# A nanobody against peptidyl-prolyl cis-trans isomerase C

The surface this nanobody covers on peptidyl-prolyl cis-trans isomerase C is made mostly of loops, with a few strand residues and a helical proline. It mixes hydrophobic side chains with charged ones. All structures and binding outcomes here are computed, with no affinity measurements behind them.

Target sequence: MANKVKASHILVDKHSQAEKIHDQVTKHNFSNLAKNFSTCPSRKKGGNLGEFGRGQMVKEFDKVVFAMEVGEISKPVKTKFGYHIIMRTK

Starting nanobody: QVQLVESGGGLVQAGGSLRLSCTASGYSFEELAMAWYRQAPGKERELVAAILLSGSTKYADSVKGRFTISRDNTKNTVSLQMDSLKPEDTAVYYCNAETLFKSPNGGHEFWGQGTQVTVSS

Co-folded model of the target and the binder:
């Protein structure tokens, strides 16, 4: 039961765009896709959000990332900010 | 702490225009999702317009084509241009900000104190 995770994300405005990214994303190209397509300032770090505990991120993101296995890449997750593709790295 | 300060409200005749402005401080503005809500007497607060980190916009159906939300990341402001105003647009208008990460000593969502817009016949 980890109280902290490390994750990256790609944030886009539209569900259809998120699905296209999800179809091609891998662990190895995640950073490049984030730099090219993400609307979040974290794109400058390949989508890296660093390490954080439960309750630090918005609820919908938090619920998904803490249920993911290390190395897993999520399906699109909707928040008020748009659609996230999340990769858990720890 | 995130602080939001609205301005630009007032009294205007139907068919007229107003521009609301909201200045944010205490957080990286580029990371804020910004929105305008309104609450008319006897009604629930409702979303009027939102603007995402990308600059993409969303509008309530009742204001589409008449209202325009915009943001200026160099001035840390979000604005709402309100044209072709109708009496039913009368409400207190609230600036809203939301953060992906919980802000220091706060939560994810922040509100201004509101500015009154009154549209007379």
């Amino acid at each position: 039961m980890a109280n902290k995770v490390k994750a990256s994300h790609i944030l886009v405005d539209k569900h259809s765009q998120a699905e296209k990214i999800h179809d091609q994303v891998t662990k190895h190209n995640f950073s490049n896709l984030a730099k090219n397509f993400s609307t979040c300032p974290s794109r400058k770090k390949g989508g890296n959000l660093g390490e954080f505990g439960r309750g630090q991120m918005v609820k919908e993101f938090d619920k998904v990332v803490f249920a993911m296995e290390v190395g897993e890449i999520s399906k699109p997750v909707k928040t008020k900010f748009g659609y996230h593709i999340i990769m858990r790295t720890k | 702490q995130v602080q939001l300060v609205e301005s630009g409200g007032g009294l205007v005749q139907a068919g007229g225009s107003l521009r609301l402005s909201c200045t944010a401080s205490g957080y990286s503005f580029e990371e804020l999702a910004m929105a305008w809500y309104r609450q008319a007497p006897g009604k629930e607060r409702e979303l009027v317009a939102a603007i995402l980190l990308s600059g993409s916009t969303k509008y309530a159906d009742s204001v589409k084509g008449r209202f325009t939300i915009s943001r200026d990341n160099t001035k840390n402001t979000v604005s709402l241009q309100m044209d072709s105003l109708k009496p039913e647009d009368t409400a207190v208008y609230y600036c809203n900000a939301e953060t992906l990460f919980k802000s220091p000593n706060g939560g994810h969502e922040f509100w201004g104190q509101g500015t009154q817009v009154t549209v007379s016949s």

Numbering runs sequentially along each chain, without an antibody scheme. In the starting design, the binder's CDR1 meets target P41 and F81, while CDR2 reaches target D13, T39 and F81. CDR3 lies along target Q56, M57 and V58 and extends to L49, F52, K80 and F81. Every substitution is in the binder, and each candidate is built from the best design so far and compared with it.

## L100Y and E109G

If L100Y and E109G were the only differences from the starting design, would predicted binding stay the same? No, it would fall sharply. Binder L100, in CDR3, nestles against target M57, V58 and F81 and makes a backbone hydrogen bond with V58, while binder E109 only grazes target K80. The candidate cannot be placed reliably on the target. Tyrosine may be too bulky for the leucine's site, although either substitution could be responsible.

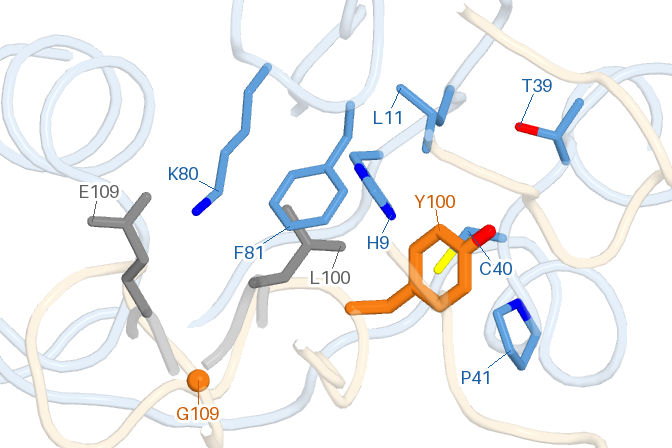
L100Y and E109G with target P41, K80 and F81 among the residues drawn; close-ups show old side chains in gray, new ones in orange and target residues in blue. Dashes in these pictures mark polar contacts in a single prediction; the text follows the consensus of the predictions, so the two can differ.

## S28D

Should I expect S28D to leave binding intact, or change it? Leave it about intact, the prediction says. Neither serine nor aspartate at this CDR1 position keeps a lasting hold on the target, so the added charge presumably has little to act on. The starting design stays.

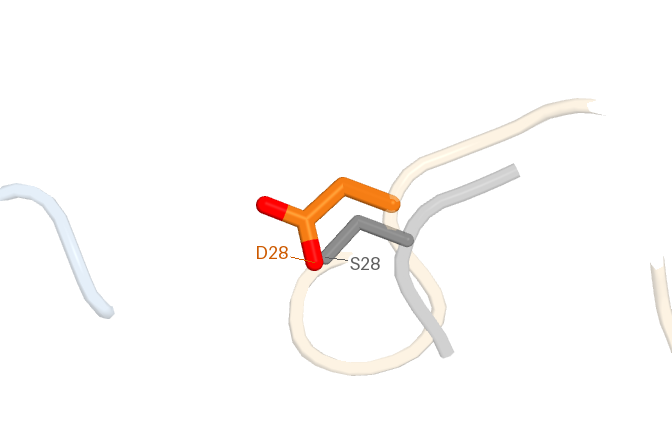
S28D, with no target residue near enough to be drawn.

## E31M and H108I

Is predicted binding tighter or looser after E31M and H108I? Much looser. Binder E31, in CDR1, rests on target P41, and binder H108, in CDR3, lies against target M57 and V58. Both replacements are hydrophobic, like those partners, yet no dependable complex emerges. Matching chemistry is evidently not enough, and the pair is dropped without showing which member is at fault.

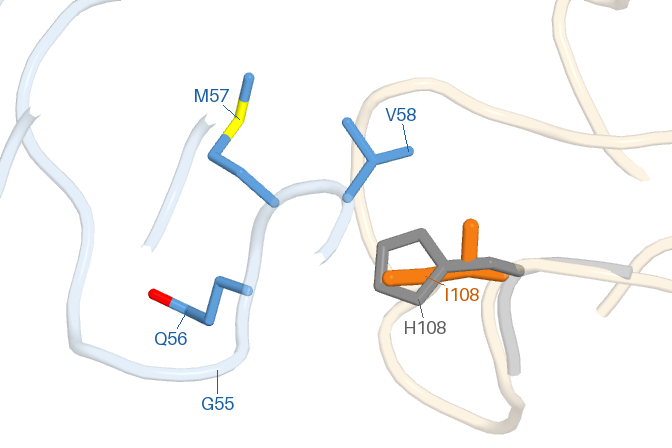
H108I beside target G55, Q56, M57 and V58.

## S56R and T99L

What verdict describes the predicted effect of S56R with T99L? Decline, and a steep one. Binder S56, in CDR2, hydrogen-bonds to target D13, and binder T99, in CDR3, just brushes target V58 and F81. Arginine might seem a natural partner for D13, but target K14 next door could repel it. That is only a guess, since the candidate's position on the target is uncertain and T99L is also present. Neither is kept.

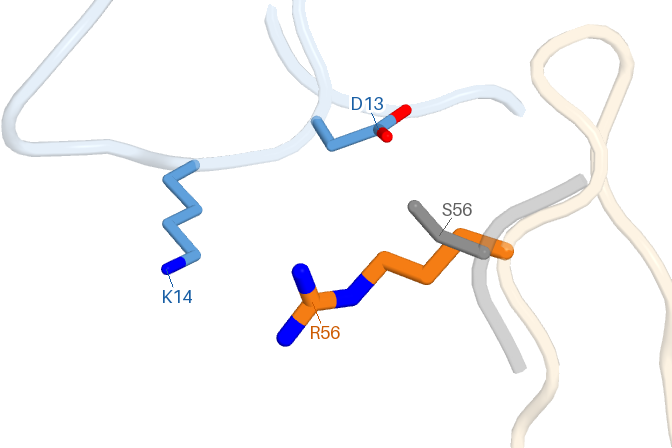
S56R near target D13 and K14.

## T99K and H108M

Suppose T99K and H108M were introduced: what would happen to modelled binding? It would weaken greatly. Lysine brings a charge to the edge of target V58 and F81, and methionine replaces the ring that lies against target M57 and V58. No trustworthy arrangement is found, so the starting design remains. Binder positions 99 and 108 may help shape CDR3, but neither has been changed alone.

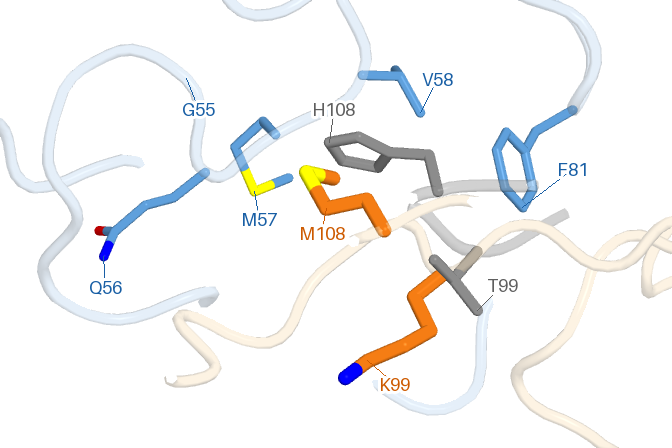
H108M and T99K with target G55, Q56, M57, V58 and F81.

## S56Y

With S56Y as the only difference, would predicted binding stay the same? No, it would increase. The binder's serine gives up its hydrogen bond to target D13, and the tyrosine lies against both D13 and K14. A broad, uncharged ring can cover the carbon portions of oppositely charged neighbors without repelling either, which plausibly outweighs the lost bond. This candidate becomes the best design so far.

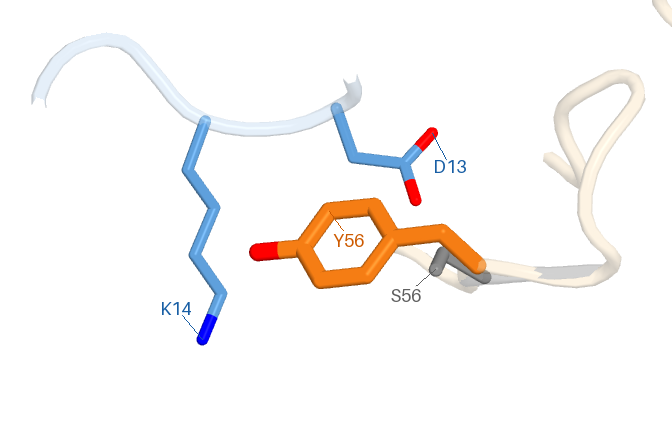
S56Y alongside target D13 and K14.

## E31L and L100I

Should I expect E31L with L100I to preserve binding, or change it? Change it, much for the worse, by the prediction. Binder E31 touches target P41, and binder L100 now contacts target H84 as well as M57, V58 and F81. The candidate has no convincing placement and is set aside. Isoleucine branches closer to the backbone than leucine and may fit this site poorly, though E31L could contribute.

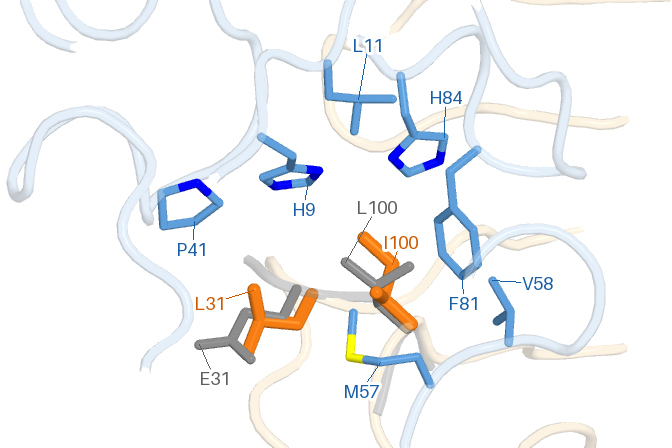
L100I and E31L with target P41, M57, V58, F81 and H84 among the residues drawn.

## E31Y and T99L

Does the modelled complex get tighter or looser after E31Y and T99L? Far looser. Binder Y31 still rests on target P41, binder L99 still only skims target V58 and F81, and binder H108 gains a hydrogen bond to the backbone of target G55. These contacts do not explain the loss. Every candidate that alters T99 has fared badly, always with a second substitution, and this one is also discarded.

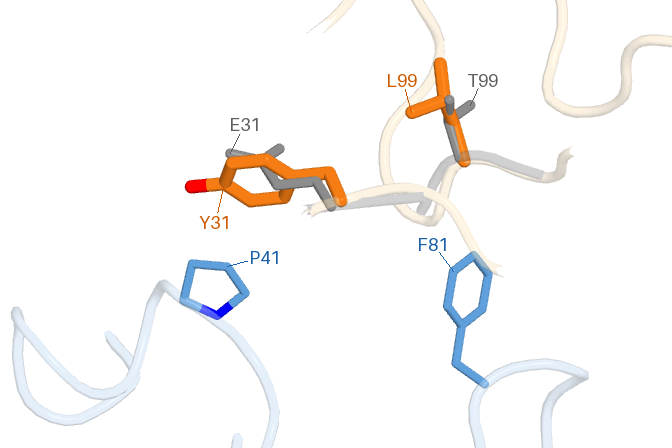
E31Y and T99L near target P41 and F81.

## E31M and E98R

What is the computed consequence of E31M with E98R? Improvement. Binder M31 contacts target C40 as well as P41, a nonpolar patch that should suit a flexible, sulfur-bearing side chain. In CDR3, binder R98 keeps the glutamate's contact with target K80 and F81, but trades a salt bridge with K80 for a nearby like charge. Binder E109 also loses a salt bridge that it makes with K80 in the preceding design.

The charges alone would suggest a loss. Better nonpolar contact may compensate, but neither substitution can take the credit separately. Both join S56Y in the best design so far.

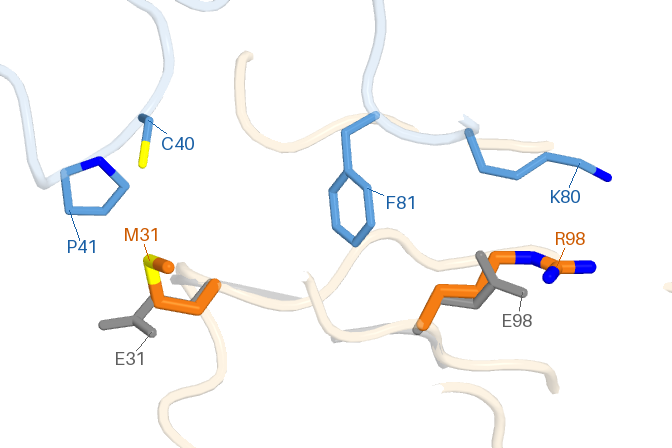
E98R and E31M with target C40, P41, K80 and F81.

## A33S and F101Y

Suppose the binder received A33S and F101Y: how would predicted binding respond? It would probably weaken a great deal. In CDR1, binder S33 stays against target F81 and adds a hydrogen bond to the backbone of K80. In CDR3, binder Y101 hydrogen-bonds to the backbone of target L49 and still touches L49 and M57, but loses the phenylalanine's contacts with target F52 and Q56. Burying hydroxyl groups may cost more than the new bonds repay. Neither is retained.

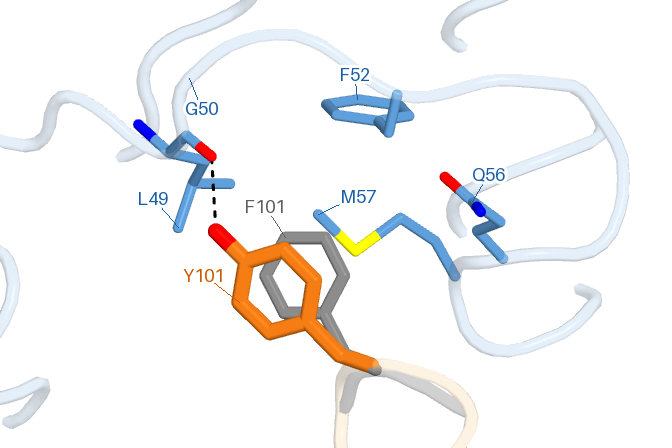
F101Y among target L49, G50, F52, Q56 and M57.

## L53M and Y56R

If only L53M and Y56R separated a candidate from the best design so far, would predicted binding hold steady? No, it would drop substantially. Binder L53, in CDR2, touches target C40 and F81, whereas methionine keeps only F81. Binder R56 still lies against target D13 and K14, but puts a positive charge close to that lysine. Lost contact and repulsion could both contribute, so L53 and Y56 stay.

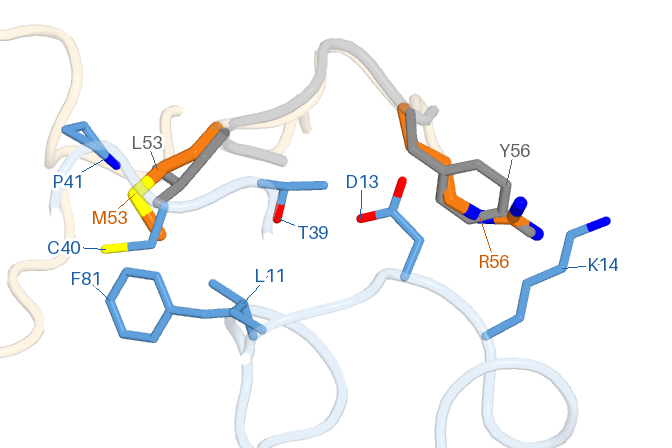
L53M and Y56R with target D13, K14, C40 and F81 among the residues drawn.

## L52F and S54D

Should I expect binding to be unchanged by L52F and S54D? No, the prediction is much worse, with no well-defined complex. Both lie in CDR2, where binder L52 leans on target F81 and binder S54 touches target T39 and hydrogen-bonds to D13. Aspartate would face another negative charge, and phenylalanine might crowd F81. Either could explain the result, and neither goes forward.

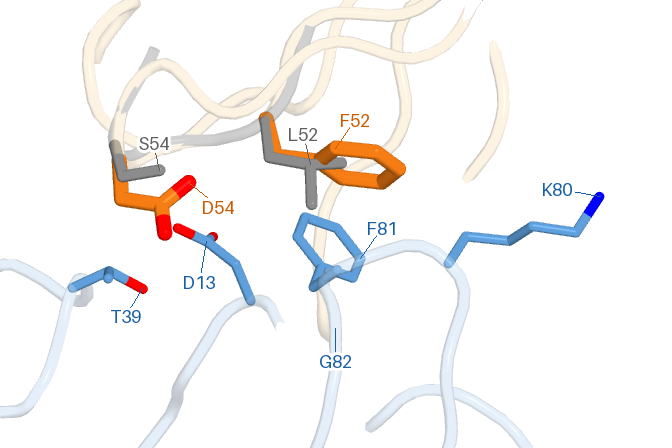
L52F and S54D, overlaid on the earlier design's pose, with target D13, T39, K80, F81 and G82.

## A33Q

Is binding predicted to be tighter or looser after A33Q? Looser. The glutamine keeps the alanine's contact with target F81 and hydrogen-bonds to the backbone of K80, while binder E30 gains a salt bridge with target K44. However, binder L52 comes away from target F81, and binder Y56 from target D13 and K14. The longer side chain seems to push CDR2 off the surface, so alanine stays.

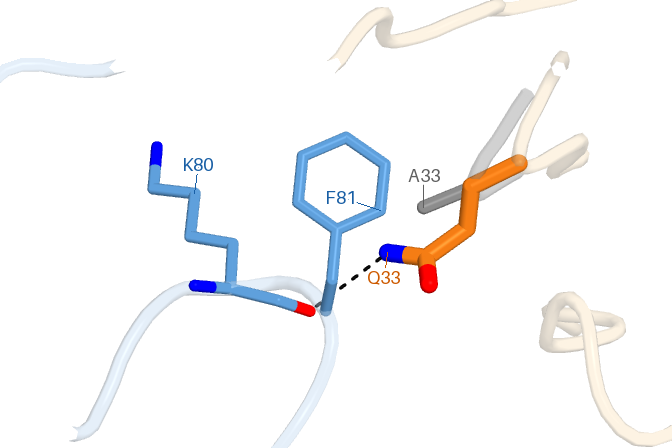
A33Q next to target K80 and F81.

## R98E and K102P

Which verdict sums up the predicted effect of R98E with K102P? Decline, by a wide margin. R98E restores the glutamate that originally paired with target K80. Binder K102, in CDR3, lies against target Q56, and their backbones share a hydrogen bond. Proline has no backbone NH to donate and restricts the loop's shape, which may be why no credible placement is found. The reversal at position 98 could also matter, and both are dropped.

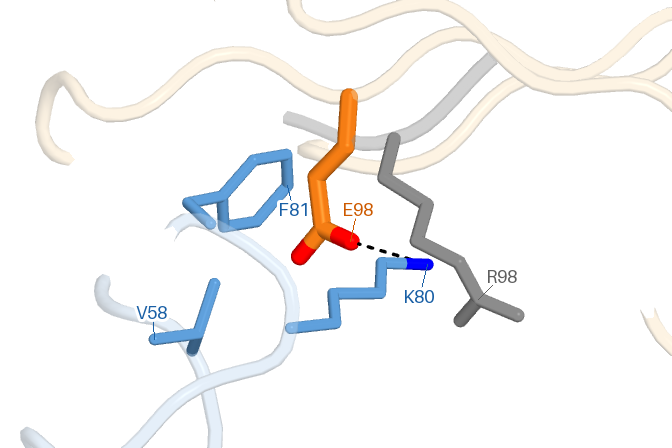
R98E with target V58, K80 and F81.

## L100Y

Suppose L100Y were introduced alone: what would become of modelled binding? It would weaken severely. The binder's leucine sits among target M57, V58, F81 and H84, with its backbone bonded to V58, while the tyrosine candidate cannot be positioned with any certainty. This time the substitution is isolated. Together with the candidate carrying isoleucine, it suggests a site that is particular about shape as well as size. Leucine remains.

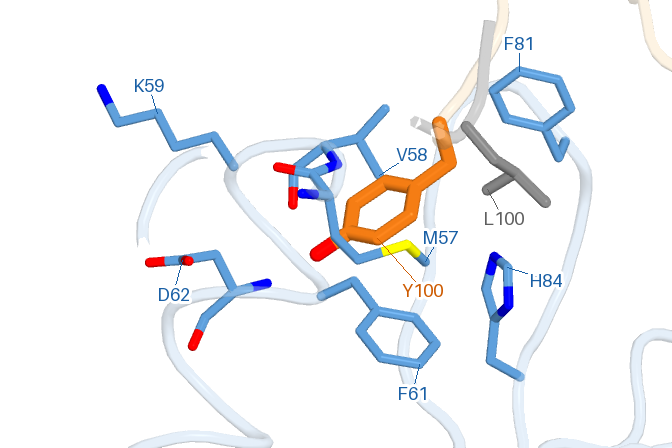
L100Y, overlaid on the earlier design's pose, with target M57, V58, F81 and H84 among the residues drawn.

## F101M

If F101M were the sole change, would predicted binding remain the same? Yes, roughly. Binder F101 contacts target L49, F52, Q56 and M57, and methionine keeps only M57. The contacts do not explain why that costs so little, though a hydrophobic side chain against M57 may be most of what is needed. With no clear gain, phenylalanine stays.

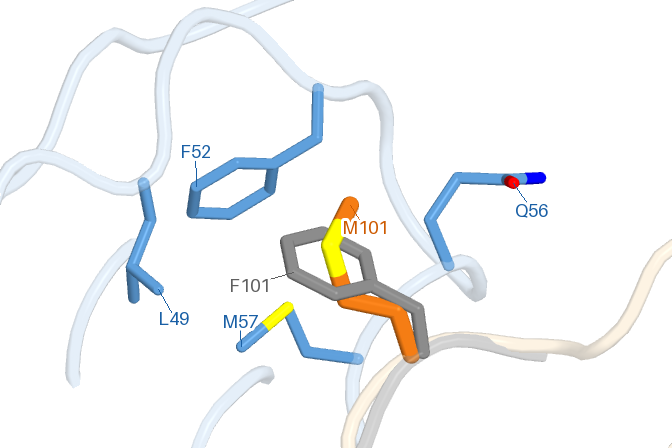
F101M with target L49, F52, Q56 and M57.

## A33V and T57P

Should I expect A33V with T57P to leave binding as it is, or change it? Change it for the better, according to the prediction. Binder V33 keeps the contact with target F81, while neither threonine nor proline at binder position 57, in CDR2, engages the target consistently. Nearby, binder L52 gains contact with target D13, and binder L53 with target L11. Valine adds modest bulk without the polarity of serine or glutamine, and proline may steady CDR2. Their shares cannot be separated, and both are kept.

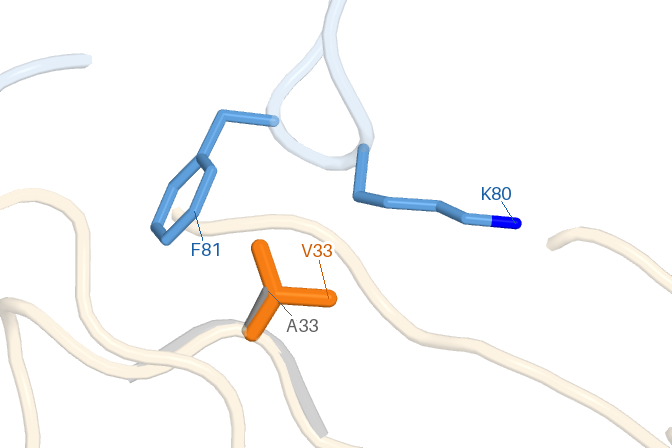
A33V beside target K80 and F81.

## The final design and the target's preferences

The best design overall carries E31M, A33V, S56Y, T57P and E98R. It is predicted to bind far better than the starting nanobody, and its interface is modelled with confidence.

Final sequence: QVQLVESGGGLVQAGGSLRLSCTASGYSFEMLVMAWYRQAPGKERELVAAILLSGYPKYADSVKGRFTISRDNTKNTVSLQMDSLKPEDTAVYYCNARTLFKSPNGGHEFWGQGTQVTVSS

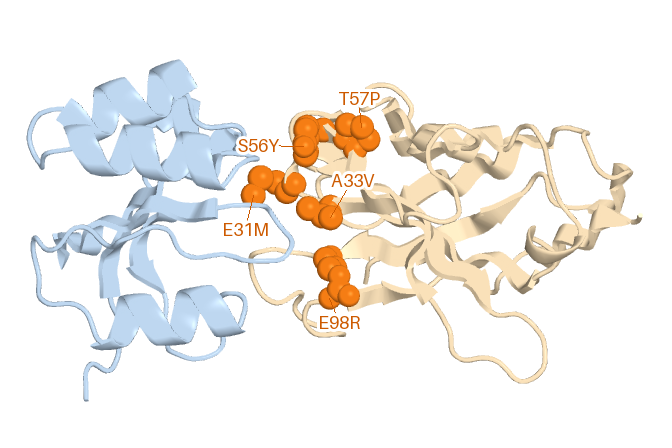
The whole final complex, with the target in pale blue, the binder in pale orange and side chains that differ from the start as orange spheres.

The predictions favor nonpolar cover around target F81, supplied by binder V33, L52, L53 and L100. Leucine at position 100 is the clearest preference. The CDR3 backbone bonds from binder L100 to target V58 and from binder K102 to target Q56 look worth preserving. Binder position 101 accepts phenylalanine or methionine against target M57, and T99 and H108 seem safest unchanged, on evidence from paired substitutions only.

Against target D13 and K14, the predictions favor tyrosine at binder position 56, with S54 keeping its hydrogen bond to D13. Binder M31 over target C40 and P41 is favored together with R98, so a salt bridge to target K80 appears dispensable. Likewise, V33 is supported together with P57.

The predictions argue against tyrosine at binder position 100 and glutamine at 33. Less certainly, they disfavor isoleucine at 100, arginine at 56, aspartate at 54, tyrosine at 101 and proline at 102. On this surface, they generally favor well-fitted contact over extra hydrogen bonds.